The target is a homeodomain phBC6A51-type domain-containing protein from Dysgonomonas.

Target sequence: MKYTNKTATRIIEMIEQDLFGVSEICKIVNINPKTFYHWKKTRPEFNEAVDNAITLREETLVASARIGLKQLLEGYVQKIIEH

Starting antibody Fv, numbered sequentially along each chain: VH: EVQLQQSGAELVKPGASVKLSCTASGFILPRHIIHWVKQRPEQGLEWIGRIFARSGPTKYDPKFQGKATITADTSSNTAYLQLSSLTSEDTAVYYCARSYRLIYWGQGTTLTVSS VL: DIVLTQSQKFMSTSVGDRVSVTCKASQNVLFFLAWYQQKPGQSPKALIYSSDKRHSGVPDRFTGSGSGTDFTLTISNVQSEDLAEYFCQQSFSMLFTFGGGTKLEIK

Predicted complex (target, then binder):
């Protein structure tokens, strides 16, 4: 999979929301985990964005918002599985 | 309905301090991020900083380090912006805003620093 | 600091026209760019998030585009109530920054 701003943004958003681990995110966006860590190492903006997303996730209490977002993501994950 | 109600206009002397308030309704403040933004006509919008209201961590633009202090009181569902050592450069409208995406904005508080 | 540059400070247009407001970032911000509308005497109102997604209640004539460093807010079929200042804002960094603004005048 080629690195694109769209794929990078999708990964960052999923990290922020704490709904999936890295291996699961990689399956959703169709990359292997080696590719994820390679991008983190070689792309400064991706590395910074991942670190910022982890910080946001750890400092944010979003439990009440999670229910609505979970319904949206479950539809998205189901769509990905069908491919 | 989500609302952020800000305190009324302030007129203060140079060298003083002021504490502006932002009270949330329609949501529970501790579960959210509250941001503060300064607006002057010729300088546009300047982000001051934010607070994670439950746990308390703050982050500030370096220009406001030492000038601004952001706090939150979960019992009153209110966030605060304290400005110290006021000068004429602090005369502005100050907004609070909720959420990582700055979707919900308060109505603004006008601060005038005058001799 | 991530600098956002809106190169046109003022723009003039007519009702029914199409106008584009640009924003350039000093570094790659992926899709983490938002657009705000501020009418005279009012607080800012969120129009666009994640570069190209409209907030609820925002008319279809407002569209956002771009990623990385170059972003555009396009207003099609401009209406008289679109008289406002438009700001971009990045949320890529934990240190948010705003563009300098673009004032749209309606002839």
């Amino acid at each position: 999979m080629k690195y694109t701003n769209k794929t990078a943004t999708r990964i960052i958003e999923m990290i922020e929301q704490d709904l999936f681990g890295v291996s699961e995110i990689c399956k959703i966006v169709n990359i292997n985990p080696k590719t994820f860590y390679h991008w983190k190492k070689t792309r400064p903006e991706f590395n910074e964005a991942v670190d910022n997303a982890i910080t946001l996730r750890e400092e944010t209490l979003v439990a009440s918002a999670r229910i609505g977002l979970k319904q949206l993501l479950e539809g998205y994950v189901q769509k990905i599985i069908e491919h | 309905e989500v609302q952020l109600q800000q305190s009324g206009a302030e007129l203060v002397k140079p060298g003083a301090s002021v504490k502006l308030s932002c009270t949330a309704s329609g949501f529970i403040l501790p579960r959210h991020i509250i941001h503060w933004v300064k607006q002057r006509p010729e300088q546009g919008l300047e982000w001051i900083g934010r607070i994670f209201a439950r746990s308390g961590p703050t982050k500030y633009d370096p220009k406001f380090q030492g000038k601004a202090t952001i706090t939150a009181d979960t019992s009153s569902n209110t966030a605060y912006l304290q400005l110290s050592s006021l000068t004429s450069e602090d005369t502005a409208v100050y907004y609070c805003a909720r959420s990582y995406r700055l979707i919900y904005w308060g109505q603004g508080t006008t601060l005038t620093v005058s001799s | 600091d991530i600098v956002l540059t809106q190169s046109q400070k003022f723009m003039s247009t007519s009702v029914g026209d199409r106008v584009s407001v640009t924003c350039k970032a000093s570094q790659n911000v992926l899709f983490f760019l938002a657009w705000y509308q501020q009418k005279p005497g009012q607080s800012p109102k969120a129009l666009i998030y994640s570069s190209d997604k409209r907030h609820s209640g925002v008319p279809d004539r407002f569209t956002g585009s771009g990623s990385g460093t170059d972003f555009t807010l396009t207003i099609s079929n401009v209406q008289s109530e679109d008289l406002a200042e438009y700001f971009c804002q990045q949320s890529f960094s934990m240190l948010f920054t705003f563009g300098g603004g673009t004032k749209l005048e309606i002839k």

All structures and outcomes here are computed predictions, and none has been confirmed by experiment.

## Round 1

Heavy-chain R54W replaces an arginine with no steady target contact, and light-chain L30D replaces a leucine resting on target Asn5 and Ala8. The pair appears strongly detrimental to predicted binding. No reliable pose emerges, though burying a charge where leucine sat could be costly.

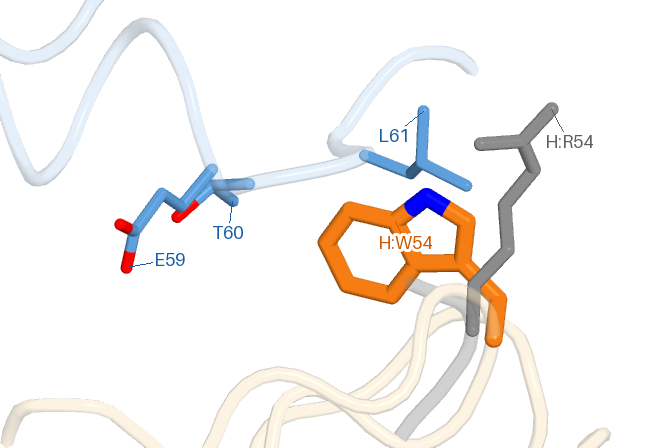
Heavy-chain R54W on the parent's pose near target Glu59, Thr60 and Leu61, with the old side chain gray, the new one orange and target residues blue. The close-ups each come from a single predicted structure, whose polar contacts are dashed; the discussion ignores those that don't recur across predictions.

## Round 2

Heavy-chain Y100E joins light-chain N28R and L30V. Tyr100 hydrogen-bonds to target Glu16 and touches Leu56, Asn28 hydrogen-bonds to target Asn5 and touches Glu45, and Leu30 meets target Asn5 and Ala8. Relative to the parent, the set is predicted to be very harmful. Its placement is uncertain, but a glutamate near target Glu16 would invite repulsion.

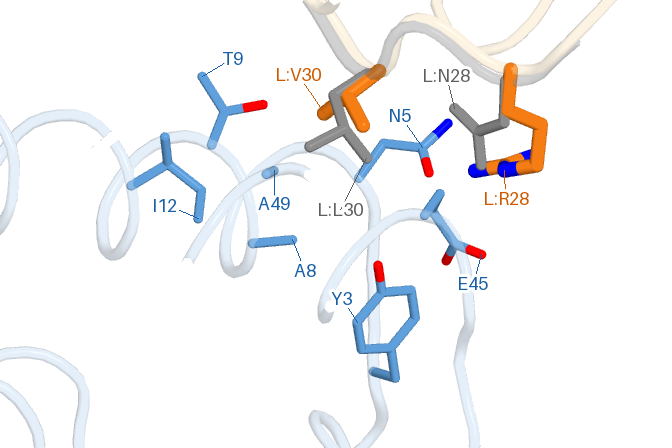
Light-chain L30V and N28R on the parent's pose near target Asn5, Ala8 and Glu45.

## Round 3

Heavy-chain S55T and P57S accompany light-chain S50L. Ser55 grazes target Glu59, Pro57 leans on it, and Ser50 brushes target Glu13. This variant may well bind far less tightly in the model. It has no dependable pose, and losing proline's rigidity is only one possible cause.

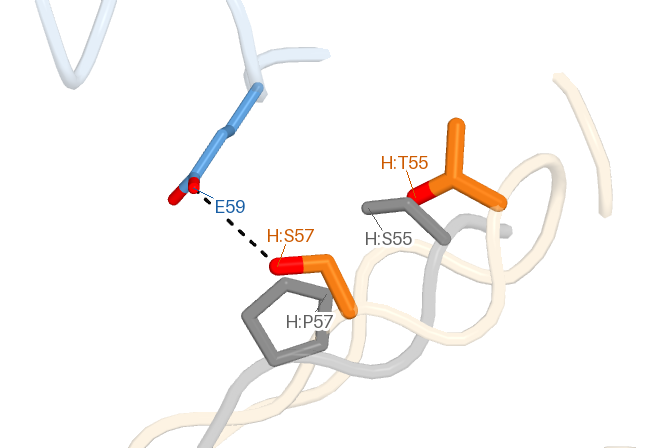
Heavy-chain S55T and P57S beside target Glu59.

## Round 4

Light-chain F31M and K53R come together. Phe31 lies against target Asn5, Lys6 and Thr9, with a backbone hydrogen bond to Thr9, while Lys53 has no lasting contact. The variant is predicted to be affinity-enhancing and becomes the parent.

Met31 keeps those contacts, and Arg53 makes no steady ones. Elsewhere in the light chain, Leu30 reaches target Glu45, Ser50 hydrogen-bonds to target Glu13, and Asn28 loses its bond to target Asn5. Flexible methionine may let the loop settle better, though neither edit is tested alone.

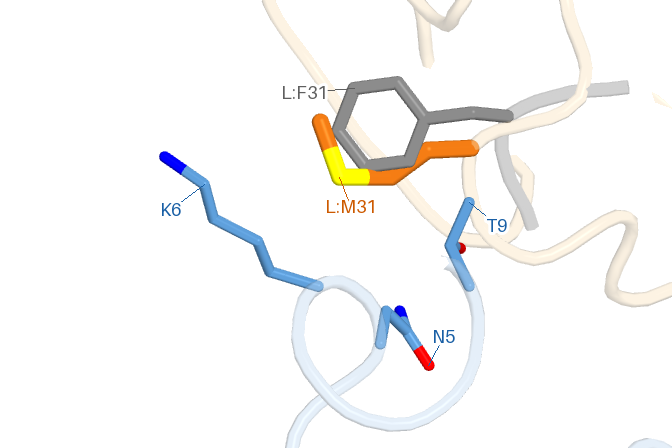
Light-chain F31M beside target Asn5, Lys6 and Thr9.

## Round 5

Heavy-chain R50H alters a residue without steady contact. Light-chain L30I and F32W alter the leucine on target Asn5, Ala8 and Glu45 and the phenylalanine on target Thr9, Ile12 and Glu13. Predicted binding is, tentatively, much reduced. No credible pose forms, perhaps because the target helix cannot accommodate the new shapes.

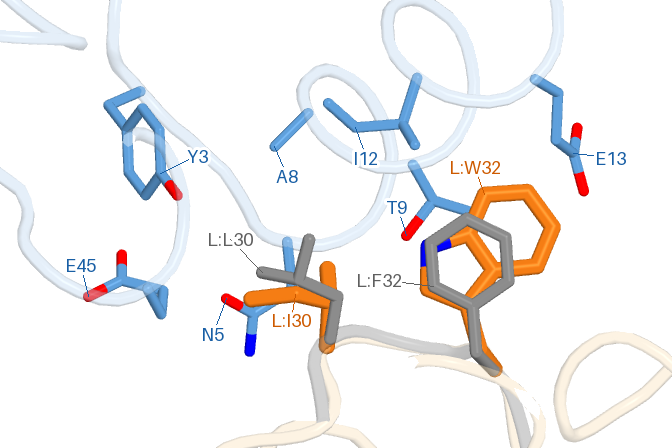
Light-chain F32W and L30I on the parent's pose near target Ala8, Thr9 and Ile12.

## Round 6

Heavy-chain S55Y joins light-chain N28Y and L30M. Ser55 skims target Glu59, Asn28 skims target Asn5 and Glu45, and Leu30 sits against those two and Ala8. The combination appears highly detrimental to modelled binding. The pose is unresolved, and crowding by two new rings is just a possibility.

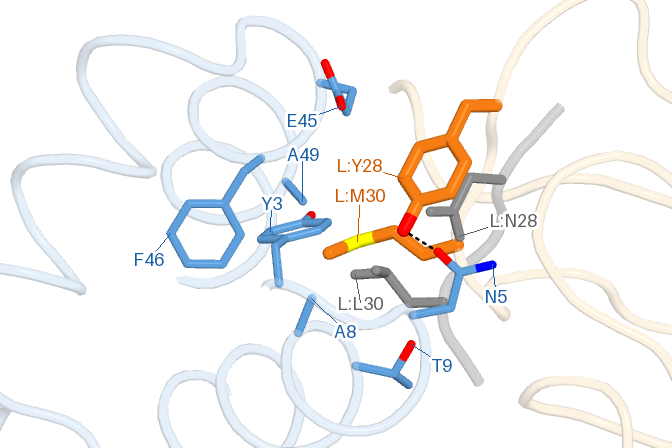
Light-chain L30M and N28Y near target Asn5, Ala8 and Glu45.

## Round 7

Light-chain L30I, F32H and F92Y change three packing residues. Leu30 touches target Asn5, Ala8 and Glu45, Phe32 touches target Thr9, Ile12 and Glu13, and Phe92 touches target Glu45, Glu48 and Ala49. These edits are expected to bind much worse than the parent. No trustworthy pose remains, possibly because more polar rings suit these helix faces poorly.

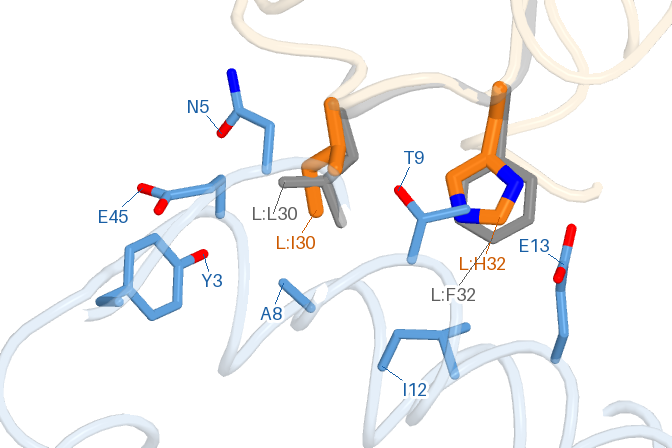
Light-chain L30I and F32H on the parent's pose near target Ala8, Thr9 and Ile12.

## Round 8

Heavy-chain F52N removes a ring lying on target Leu56 and Glu59, and light-chain M94L replaces a methionine touching target Asn52. The variant may well bind more tightly, by prediction, and becomes the parent.

Heavy-chain Asn52 hydrogen-bonds to the backbone of target Glu59, while light-chain Leu94 covers target Asn52 and Thr55. A small amide suits an exposed backbone, and branched leucine may fit the helix better. Either could supply the gain.

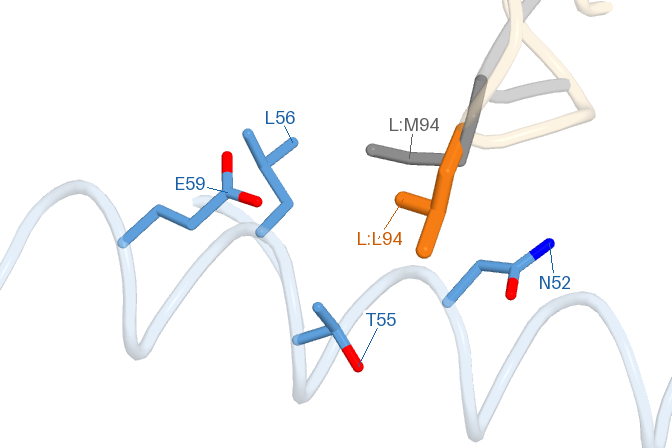
Light-chain M94L near target Asn52, Thr55 and Leu56.

## Round 9

Heavy-chain Y100L changes the residue on target Leu56, and light-chain M31Y changes the one on target Asn5, Lys6 and Thr9. The pair is predicted to be affinity-lowering. Both new residues retain those contacts. Light-chain Gln27 gains a hydrogen bond to target Glu48, but light-chain Leu30 leaves target Glu45, hinting that the ring at 31 displaces its neighbor.

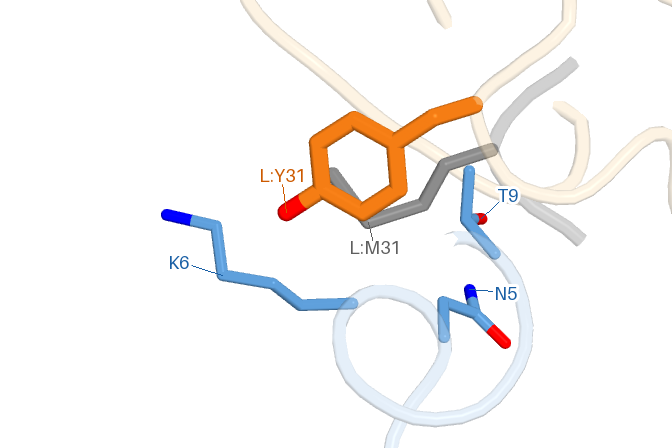
Light-chain M31Y beside target Asn5, Lys6 and Thr9.

## Round 10

Light-chain N28F and F92I both border target Glu45. Asn28 rests on it, while Phe92 spans target Glu45, Glu48 and Ala49 and makes a backbone hydrogen bond to target Asn52. Computed binding is, tentatively, greatly reduced.

The pose moves. Phe28 only grazes Glu45, light-chain Leu30 loses it, and Ile92 keeps just Ala49 and the backbone bond. New heavy-chain contacts with target Glu59 and Leu61 apparently cannot offset the lost coverage.

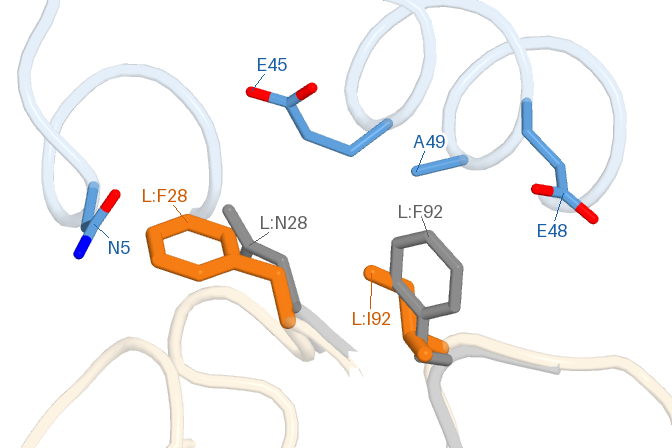
Light-chain F92I and N28F near target Glu45, Glu48 and Ala49.

## Round 11

Heavy-chain R54Y accompanies light-chain M31F and F32L. Arg54 touches target Ala63, Met31 touches target Asn5, Lys6 and Thr9, and Phe32 touches target Thr9, Ile12 and Glu13. The set appears very damaging to predicted binding.

Tyr54 adds target Arg66 and Ile67, and Phe31 keeps methionine's contacts. However, Leu32 loses target Glu13, and light-chain Leu30 leaves target Asn5 and Ala8. A looser grip on this helix probably outweighs the additions.

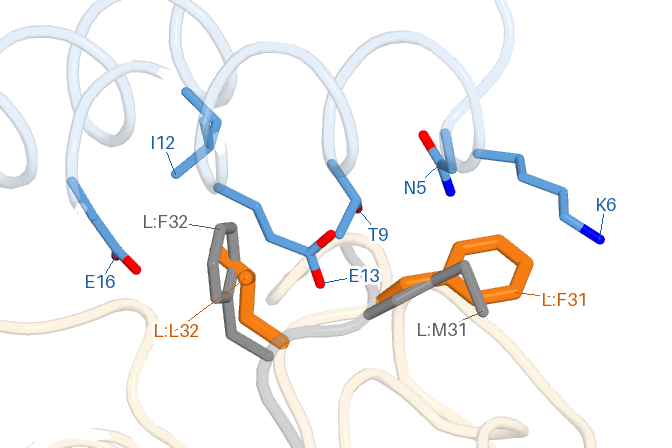
Light-chain M31F and F32L along target Asn5, Thr9, Ile12 and Glu13.

## Round 12

Light-chain M31Y, at the contact with target Asn5, Lys6 and Thr9, is paired with light-chain S93T, where serine brushes target Asn52. Against the parent, they are expected to be strongly detrimental. Tyr31 retains its contacts, Thr93 skims target Glu48 and Asn52, and light-chain Leu94 loses target Asn52. Threonine's branch may disturb the loop, but tyrosine could share the blame.

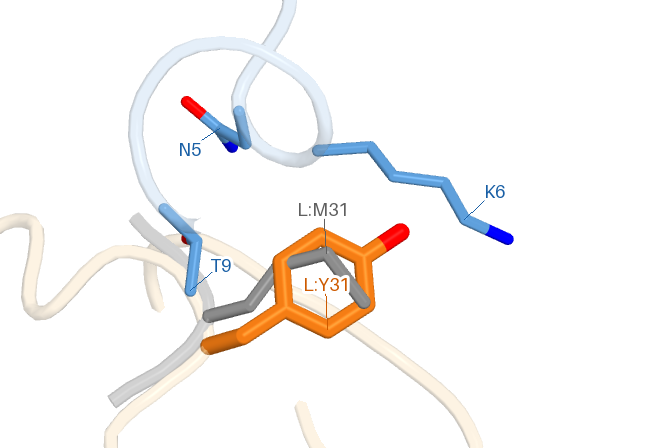
Light-chain M31Y against target Asn5, Lys6 and Thr9.

## Round 13

Heavy-chain R50Y joins light-chain R53K and F92I. Arg50 grazes target Glu59, Arg53 has no steady partner, and Phe92 covers target Glu45, Glu48 and Ala49. The modelled variant may well bind less tightly.

Lys53 forms a salt bridge with target Glu13, but Tyr50 has no steady contact, Ile92 misses target Glu48, and light-chain Met31 loses target Asn5. As in round 10, isoleucine seems too small to replace the ring.

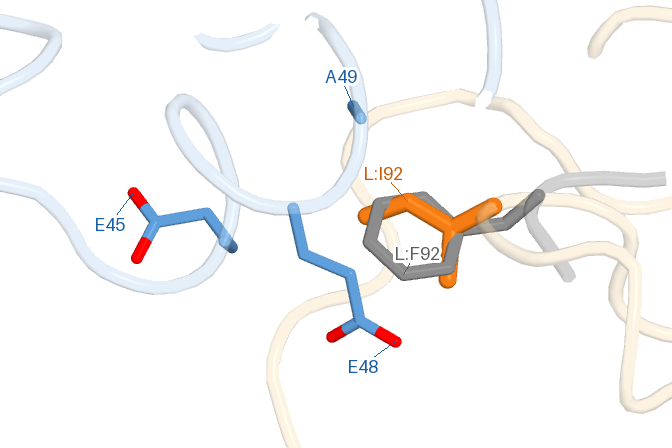
Light-chain F92I beside target Glu45, Glu48 and Ala49.

## Round 14

Heavy-chain R31K and I33H alter residues with no steady contact in this parent, while light-chain L30Y replaces the leucine on target Asn5, Ala8 and Glu45. The variant is predicted to be sharply affinity-lowering. As with every Leu30 replacement so far, no reliable pose emerges, suggesting that leucine's particular shape matters.

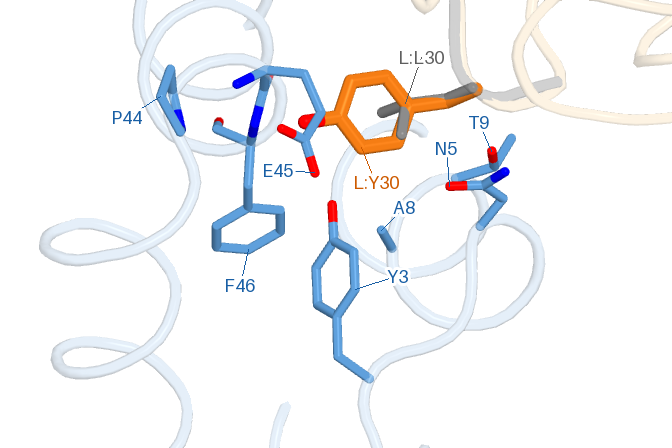
Light-chain L30Y on the parent's pose near target Asn5, Ala8 and Glu45.

## Round 15

Heavy-chain H32Y replaces a histidine skimming target Glu82, and light-chain M31Y replaces the methionine on target Asn5, Lys6 and Thr9. Predicted binding is, tentatively, reduced. Heavy-chain Tyr32 makes no steady contact. Light-chain Tyr31 keeps its partners, but its neighbor Leu30 loses target Glu45, as in round 9, which again suggests that a ring fits less well.

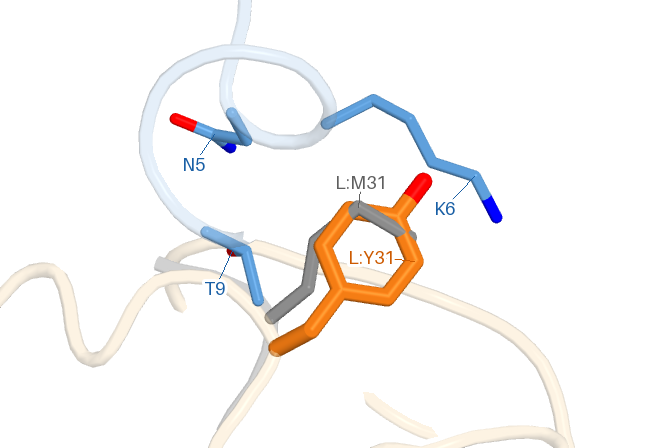
Light-chain M31Y near target Asn5, Lys6 and Thr9.

## Round 16

Heavy-chain R54Y and Y100F change residues touching target Ala63 and Leu56, respectively. The pair appears inconsequential for predicted binding, and the parent stays. Tyr54 moves to target Leu61, Phe100 touches target Glu16 and Leu56, and heavy-chain Asn52 packs against target Glu59. The hydroxyl at 100 seems dispensable, unless the edits offset each other.

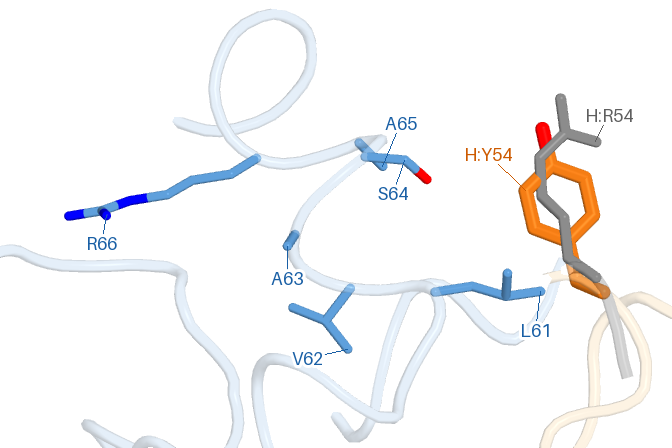
Heavy-chain R54Y near target Leu61, Val62 and Ala63.

## Round 17

Heavy-chain Y100F, at target Leu56, now accompanies light-chain N28D, where asparagine rests on target Glu45. Relative to the parent, this is predicted to be highly detrimental.

Phe100 repeats its round 16 contacts, so suspicion falls on Asp28, whose negative charge sits close to target Glu45. Light-chain Leu30 loses target Ala8 and Glu45, and a new salt bridge from light-chain Asp52 to target Lys6 does not compensate. Repulsion is plausible, although it cannot explain the other variants at 28.

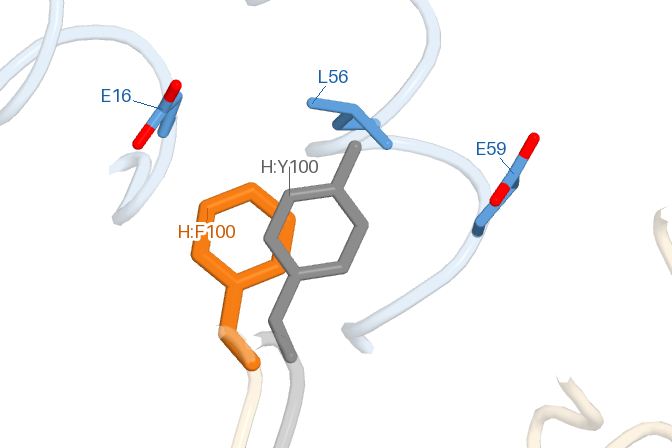
Heavy-chain Y100F near target Glu16, Leu56 and Glu59.

## Round 18

Heavy-chain H32I, Y100L and I103Y come together. His32 brushes target Glu82, Tyr100 rests on target Leu56, and Ile103 has no steady contact. The variant may well bind more tightly in the model and is carried forward.

Leu100 keeps target Leu56, while Ile32 and Tyr103 have no steady target partners. The pose shifts, so loop reshaping may contribute, but these contacts do not explain the gain. Leucine's presence here also makes light-chain M31Y the likelier liability in round 9.

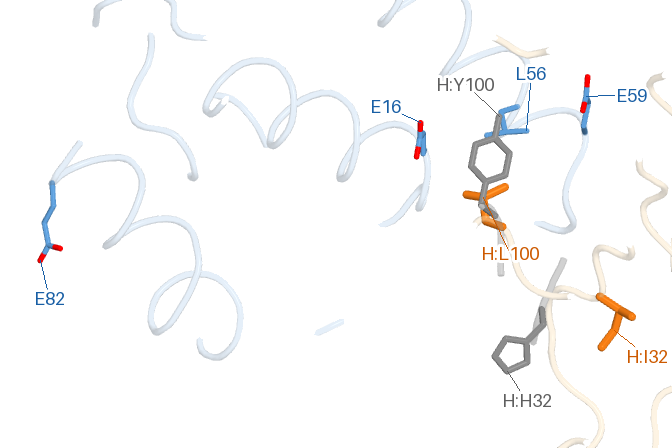
Heavy-chain Y100L and H32I with target Glu16, Leu56, Glu59 and Glu82.

## What the predictions favor

The best design comes from round 18 and is predicted to bind far better than the start, with a confidently modelled interface. It carries heavy-chain H32I, F52N, Y100L and I103Y and light-chain F31M, K53R and M94L.

Final sequence: VH: EVQLQQSGAELVKPGASVKLSCTASGFILPRIIIHWVKQRPEQGLEWIGRINARSGPTKYDPKFQGKATITADTSSNTAYLQLSSLTSEDTAVYYCARSLRLYYWGQGTTLTVSS VL: DIVLTQSQKFMSTSVGDRVSVTCKASQNVLMFLAWYQQKPGQSPKALIYSSDRRHSGVPDRFTGSGSGTDFTLTISNVQSEDLAEYFCQQSFSLLFTFGGGTKLEIK

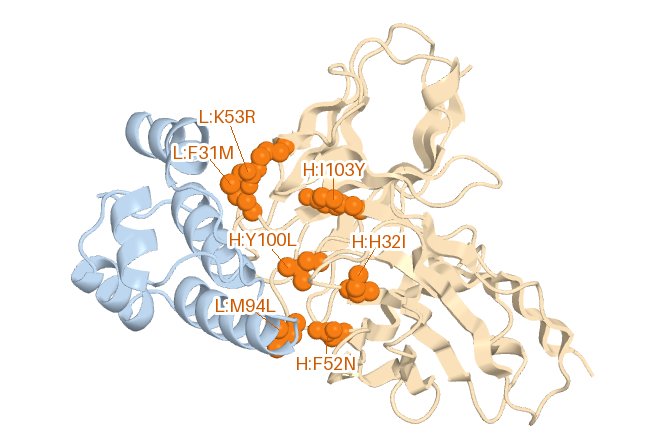
The final complex, with the target pale blue, the binder pale orange and changed side chains as orange spheres.

The predictions favor nonpolar side chains along the target's helices. Light-chain Leu30, flexible Met31 and aromatic Phe32 cover the face from target Asn5 to Glu13, with Leu30 also reaching Glu45. Light-chain Phe92 spans target Glu45, Glu48 and Ala49, and light-chain Leu94 and heavy-chain Leu100 meet at target Leu56.

Around this core, the target's glutamates take positive charges and hydrogen-bond donors. Light-chain Arg53 and Ser50 engage Glu13, heavy-chain Arg101 pairs with Glu16, and heavy-chain Arg50 and Asn52 hold Glu59 by its side chain and backbone.

Although no edit is tested alone, the predictions argue against replacing light-chain Leu30 or Asn28, putting a ring at light-chain 31, exchanging light-chain Phe32 or Phe92, and bringing acidic side chains near target Glu16 or Glu45.